# Editing a nanobody against a bacterial purine catabolism regulator

The target is a bacterial purine catabolism regulatory protein, possibly just one domain of it. The binding site is a largely helical surface, mixing nonpolar side chains with charged ones.

Target sequence: MTACPLAGVAAAAAARAEVDRVFDSAQRHPGAIGQVTTVDEARTTVLLDEIVSQVAAQPRLVDPRVRALREQEPMLATTLQAFLDGFGDIGAIAQRLHVHPNTVRYRIRRVEKLLATSLDDPDDRLVLALALRATEV

Starting nanobody: QVQLQESGGGLVQAGGSLRLSCVASGRIPSDYQQVWFRQAPGKERKFVAAIHDGDTMYAESVKGRFTISRDNAKNTVHLQMNSLKPEDTAVYYCHSVRGIGKDQYWGKGTQVTVSS

This is the structural model for those sequences.
């Protein structure tokens, strides 16, 4: 099986585009993409960033109460995002935010009441996590 | 199934007051949040106020002037709007929601116009 010269040009263009996407994602998320040794190792971060970008570009995909939460109750929004990103590790969240674990629990209960949701619901968690990332400054 | 209908909008002078009501055609369960949004011409729909289980949240632009309340016996949500400003001119929408994007109902809106 012999390679066609035009196939080599197309493959090079595709590789270049993928490298550009990894580079752009690394610029936006330097801590998430440490030392990138291959494009495959960065693929999850790039895919998530592309998904979040699509959500951010279509305001109807974001529950407007999430933007309201960020504006009116920023400490609740910050705590919620940490909770979702850290799989609910109260101790780690409390340490990161420099507050008592009971403060984290109180804020999460308050968020659940304000949004009329349970953070045990996996679909609500996923949609909310995307919405919070899409509304980051 | 459930349909929301807003009422109480109209024309009012700056500094005046209006009371909006939102009546549901069926019973809205207690675990639904009740929310008011507003949309000025050519602008995005913006959050105004929410109430769930006695907890309230208000947009900064309306704090101290607007009050949301729920009358469970009448299956009605109210928005008391005091000290109205021309910037409050918008179509006001009632919204009932549970969870994130799962179960939601929207009203058709009521116009509020505040003249200077």
């Amino acid at each position: 099986m012999t390679a066609c010269p035009l196939a080599g040009v197309a493959a090079a263009a595709a590789a270049r585009a993928e490298v550009d996407r990894v580079f752009d994602s690394a610029q936006r998320h330097p801590g998430a993409i440490g030392q990138v040794t291959t494009v495959d190792e960065a693929r999850t971060t790039v895919l998530l960033d592309e998904i979040v970008s699509q959500v951010a570009a279509q305001p109807r995909l974001v529950d407007p109460r999430v933007r309201a939460l960020r504006e009116q109750e920023p400490m609740l929004a910050t705590t919620l995002q940490a909770f979702l990103d850290g799989f609910g590790d109260i101790g780690a969240i409390a340490q990161r935010l420099h507050v008592h674990p009971n403060t984290v629990r109180y804020r999460i209960r308050r968020v659940e009441k304000l949004l009329a949701t349970s953070l045990d619901d996996p679909d609500d968690r996923l949609v909310l996590a995307l919405a919070l990332r899409a509304t980051e400054v | 199934q459930v349909q929301l209908q807003e009422s109480g909008g109209g024309l009012v002078q700056a500094g005046g007051s209006l009371r909006l009501s939102c009546v549901a055609s069926g019973r809205i369960p207690s675990d639904y949040q009740q929310v008011w949004f507003r949309q000025a011409p050519g602008k995005e729909r913006k959050f105004v106020a929410a109430i769930h289980d006695g907890d309230t949240m208000y947009a900064e632009s309306v704090k101290g002037r607007f009050t949301i309340s729920r009358d469970n016996a009448k299956n009605t949500v109210h928005l008391q709007m005091n000290s109205l400003k021309p910037e409050d001119t918008a179509v006001y929408y009632c919204h009932s929601v549970r969870g994130i994007g799962k179960d939601q109902y929207w009203g058709k809106g009521t116009q509020v116009t505040v003249s200077s």

Residues are numbered sequentially along each chain, without an antibody numbering scheme. All structures and binding effects here are computed, so treat them as plausible estimates rather than measurements.

## CDR3 and CDR1 around target R65 and D124

Round 1 pairs R98→Y with K102→D, which leaves the nanobody a much weaker predicted binder. In the starting design, binder R98 only grazes target A116, while binder K102 forms salt bridges with target D121 and D124. The variant has no reliable pose. Placing a negative charge beside two aspartates is the likely problem, though the edits are not tested separately.

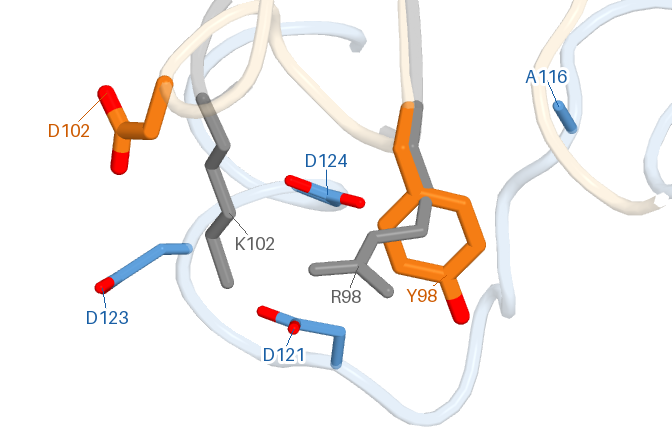
R98→Y and K102→D laid onto the earlier pose near target A116, D121 and D124, with old side chains gray, new ones orange and target residues blue. Dashes in these pictures mark polar contacts in a single prediction; the text counts only contacts that most of the models share.

Where V35→I is made, in round 2, predicted affinity is preserved. The longer CDR1 side chain turns a glancing contact with target R65 into packing, and binder M57 picks up target L114. These additions bring no clear benefit, so V35 stays.

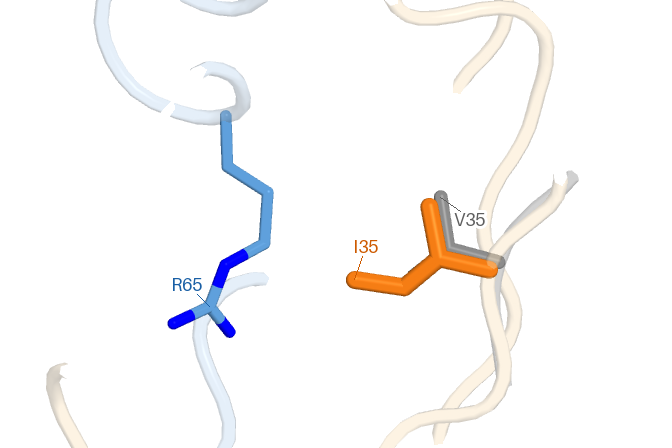
V35→I beside target R65.

Round 3 tries Q33→R, and modelled binding deteriorates sharply versus the running best. Binder Q33, in CDR1, hydrogen-bonds to target R65 and the backbone of target L114. With arginine, no dependable pose emerges. Glutamine's amide can both donate and accept hydrogen bonds, whereas arginine's side chain only donates and would bring like charge near R65.

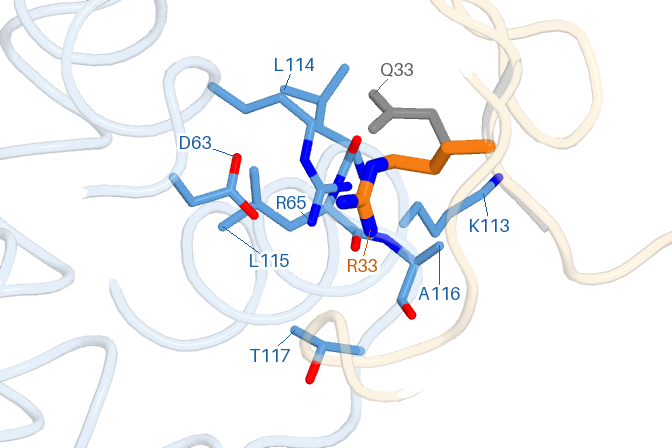
Q33→R laid onto the earlier pose, near target R65, L114 and A116.

Round 4 makes the CDR3 edit I100→Y, and the predicted outcome is a steep decline. Binder I100 packs against target D124, V127 and L128, but the tyrosine variant cannot be placed with confidence. This largely nonpolar patch may lack room for a long ring tipped with a hydroxyl.

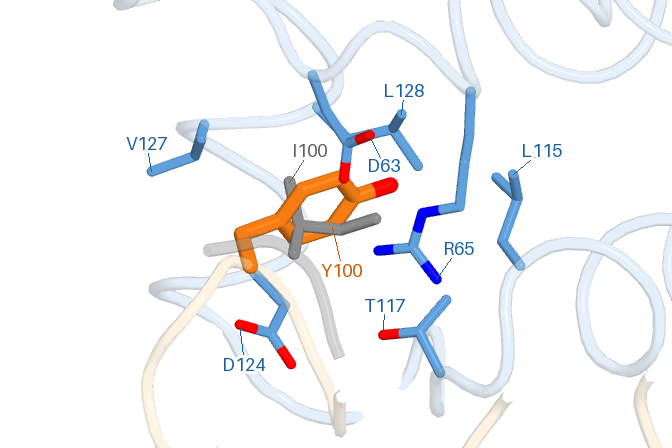
I100→Y among target D124, V127 and L128.

In round 5, Q33→F is computed to reduce affinity greatly. The pose again becomes uncertain. Phenylalanine is uncharged but cannot replace either of glutamine's hydrogen bonds, so charge repulsion alone cannot explain this position's sensitivity.

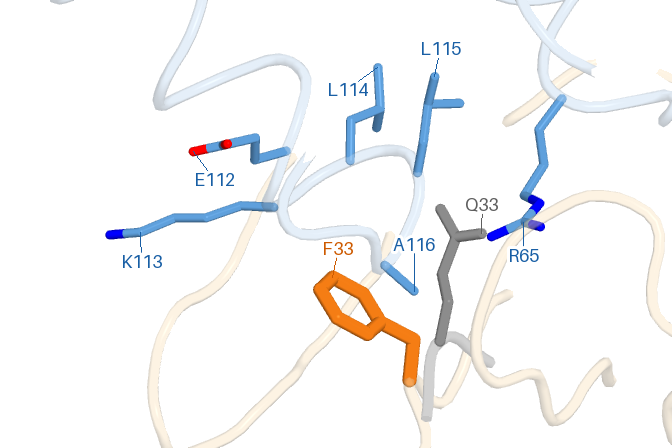
Q33→F near target R65, L114 and L115.

With Q33→W, in round 6, expected affinity is far lower. Tryptophan can donate one hydrogen bond, yet it too yields no trustworthy pose. All three replacements are bulkier than glutamine and lack its amide, suggesting that size, hydrogen bonding or both matter here. The starting design remains the running best.

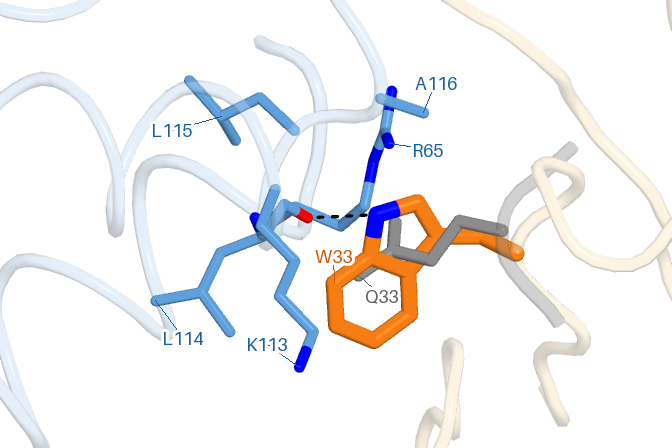
Q33→W near target R65, L114 and A116.

## CDR2 along target K113 and Q72

In round 7, D53→E leaves the nanobody an equally good binder by prediction. Binder D53 forms a salt bridge with target K113, which the longer glutamate only brushes. Meanwhile, binder M57 trades target Q72 for L114. This salt bridge appears dispensable, but the edit offers no gain and is dropped.

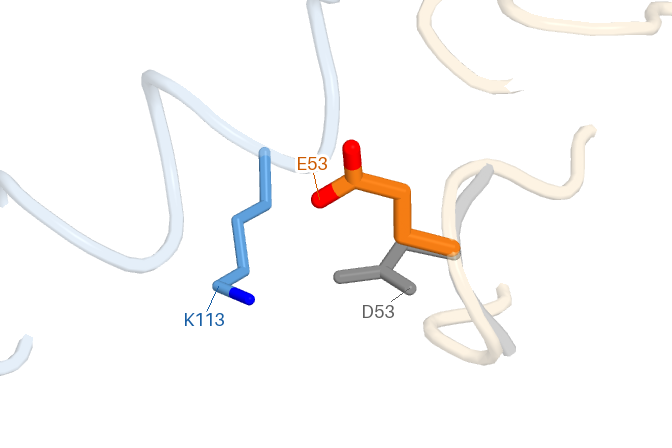
D53→E beside target K113.

Where A59→V is made, in round 8, computed affinity hardly moves. Alanine skims target Q72, and valine skims target E71 instead. The position seems too peripheral for a little extra bulk to matter, so A59 stays.

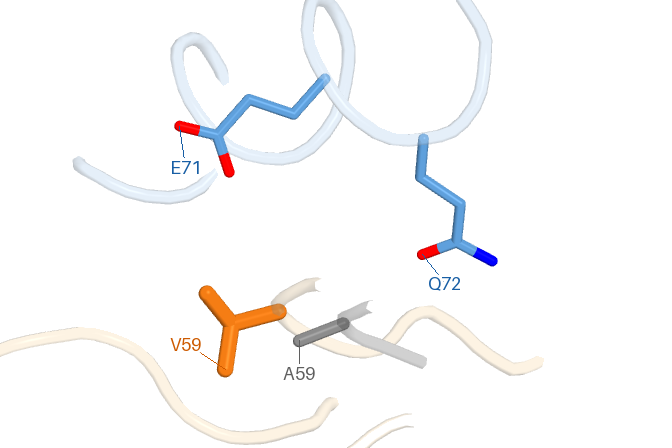
A59→V near target E71 and Q72.

Round 9 tries H52→N, and predicted binding improves over the running best. Like histidine, asparagine packs against target K113 and hydrogen-bonds to its backbone, but it gives up the packing on target A116. These contacts do not explain the gain. N52 is carried forward.

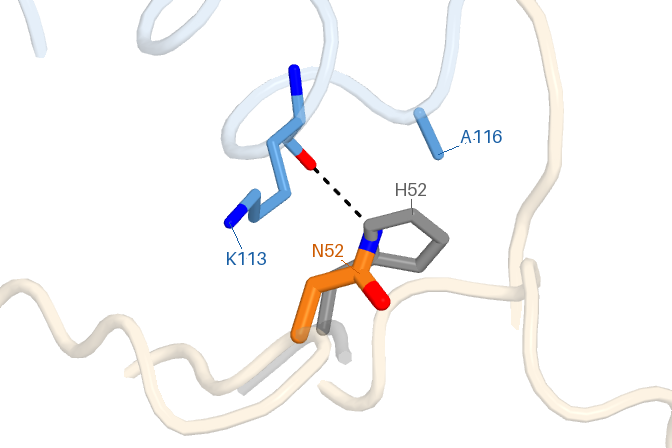
H52→N near target K113 and A116.

## CDR1 and CDR2 around target L114

Round 10 makes the edit Q33→F again, now alongside N52, and the modelled outcome is a large decline. In the running best, binder Q33 still bonds to target R65 and the L114 backbone, while the variant has no credible pose. Seeing this in a second background strengthens the case for the amide.

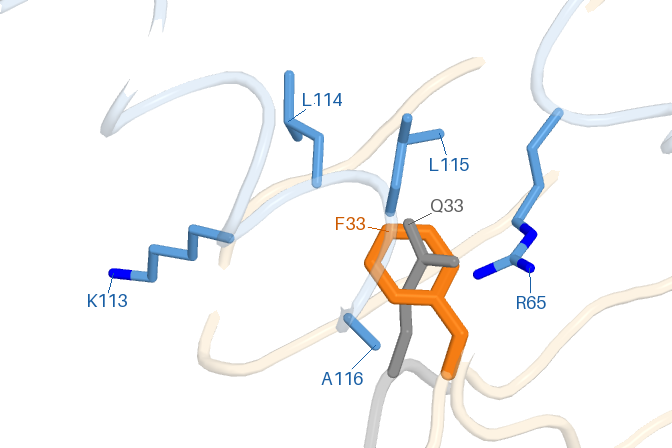
Q33→F near target R65, K113 and L114.

In round 11, M57→W is predicted to enhance affinity. Methionine packs on target A68, L69, Q72 and L114, whereas tryptophan packs on R65, A68 and L114. Binder Q33 gains packing on target A116, while binder N52 loses its hydrogen bond to target K113 and binder D53 loses its packing and salt bridge there. A broad, rigid ring plausibly covers this mostly nonpolar surface well enough to outweigh those losses. W57 joins the running best.

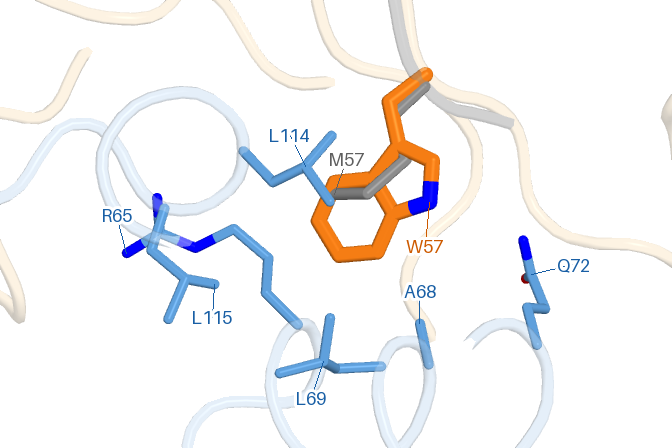
M57→W near target R65, A68, L69 and L114, with the old binder laid onto the new pose.

## The central loops and the flank at target P64

With N52→H and I100→V together, in round 12, expected affinity is higher. The restored histidine packs on target A116, which asparagine by now only grazes. Valine keeps isoleucine's contacts with target D124, V127 and L128 but releases T117, and binder G99 loses its backbone hydrogen bond to A116. A compact side chain may seat CDR3 more comfortably, consistent with the tyrosine result, but neither edit can be credited alone. Both are kept.

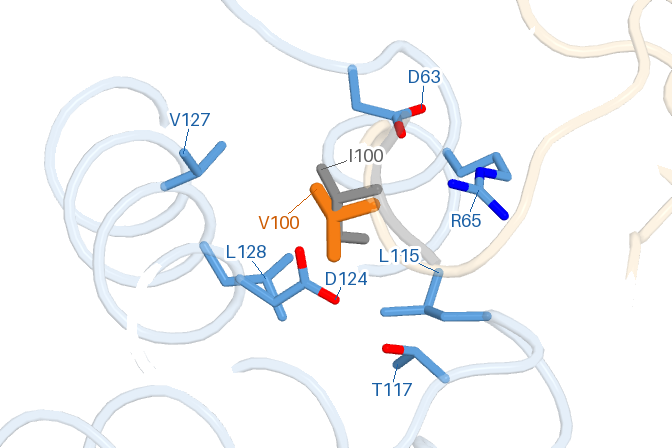
I100→V among target T117, D124, V127 and L128.

In round 13, H95→Y leaves the nanobody a stronger predicted binder. Histidine, at the base of CDR3, has no persistent target contact, whereas tyrosine packs on target P64. Aromatic rings often sit well against proline, which may explain the gain.

Neighboring contacts shift too. Binder K46 gains a salt bridge with target E71, and binder W57 and V97 gain packing on target L69 and R65, respectively. Binder F37, E44 and F47 lose their respective contacts with target R65, P59 and P64. Y95 is carried forward.

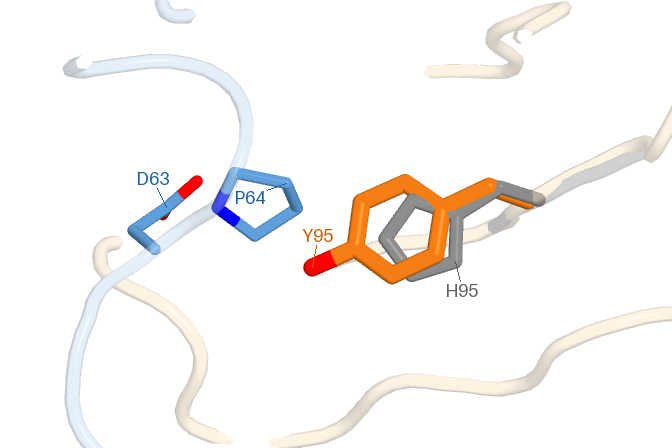
H95→Y near target D63 and P64, with the old binder laid onto the new pose.

Where W57→M is made, in round 14, modelled affinity falls a long way. Tryptophan now covers target A68, L69 and L114, while methionine holds only L114. This single reversal supports the inference that the ring's broad coverage matters, and W57 stays.

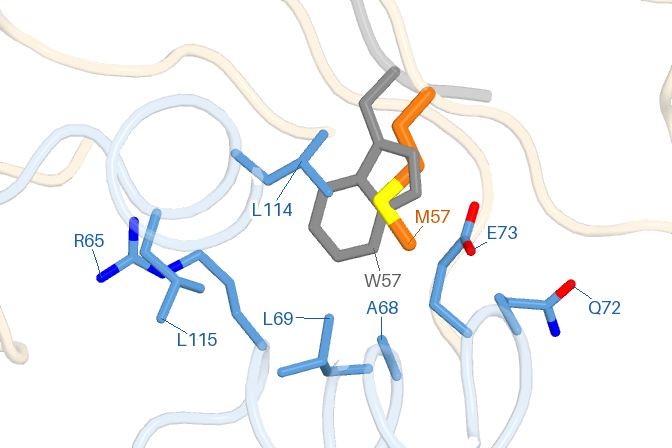
W57→M near target A68, L69 and L114.

Round 15 tries Y95→W, and computed binding holds steady versus the running best. Tryptophan keeps the packing on target P64 and also reaches R65, without a clear benefit. Either large ring seems sufficient against the proline, so Y95 stays.

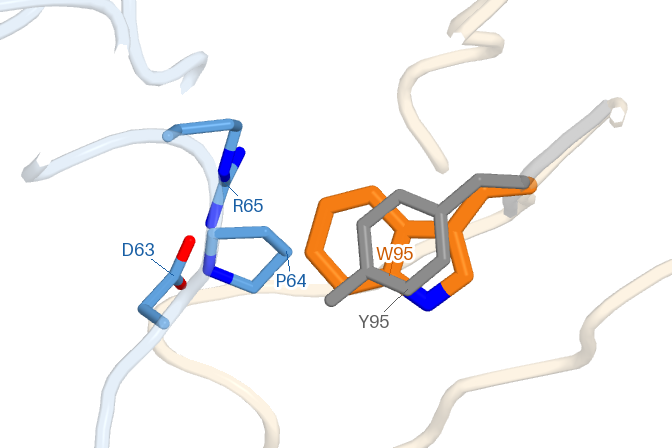
Y95→W near target P64 and R65.

## The whole interface

The best design overall comes from round 13. It carries M57→W, H95→Y and I100→V, with position 52 back at histidine. It has a confidently modelled interface and is predicted to bind far better than the starting nanobody.

Final nanobody: QVQLQESGGGLVQAGGSLRLSCVASGRIPSDYQQVWFRQAPGKERKFVAAIHDGDTWYAESVKGRFTISRDNAKNTVHLQMNSLKPEDTAVYYCYSVRGVGKDQYWGKGTQVTVSS

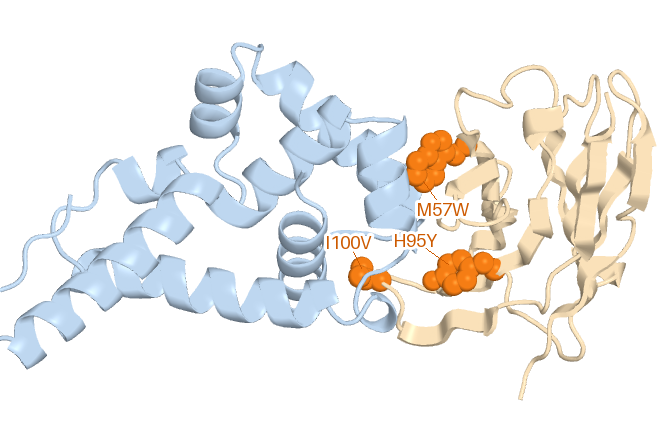
The final complex, with the target pale blue, the binder pale orange and side chains that differ from the start as orange spheres.

The predictions favor glutamine at binder position 33, bonding to target R65 and the L114 backbone. They favor tryptophan at 57 over target A68, L69 and L114, and tyrosine or tryptophan at 95 against target P64. Binder position 100 suits a compact aliphatic side chain against target V127 and L128. Lysine at 102 complements target D121 and D124, although its contribution is never isolated.

In the final model, binder framework residues F37 and W106 also pack on target P64, and F47 on A68, while binder K46 and D55 pair with target E71 and K113. The conservative edits at binder positions 35, 53 and 59 make little predicted difference, and the preference at 52 may depend on its surroundings. The predictions argue against arginine or aromatic rings at 33, tyrosine at 100, a return to methionine at 57, and probably a negative charge at 102.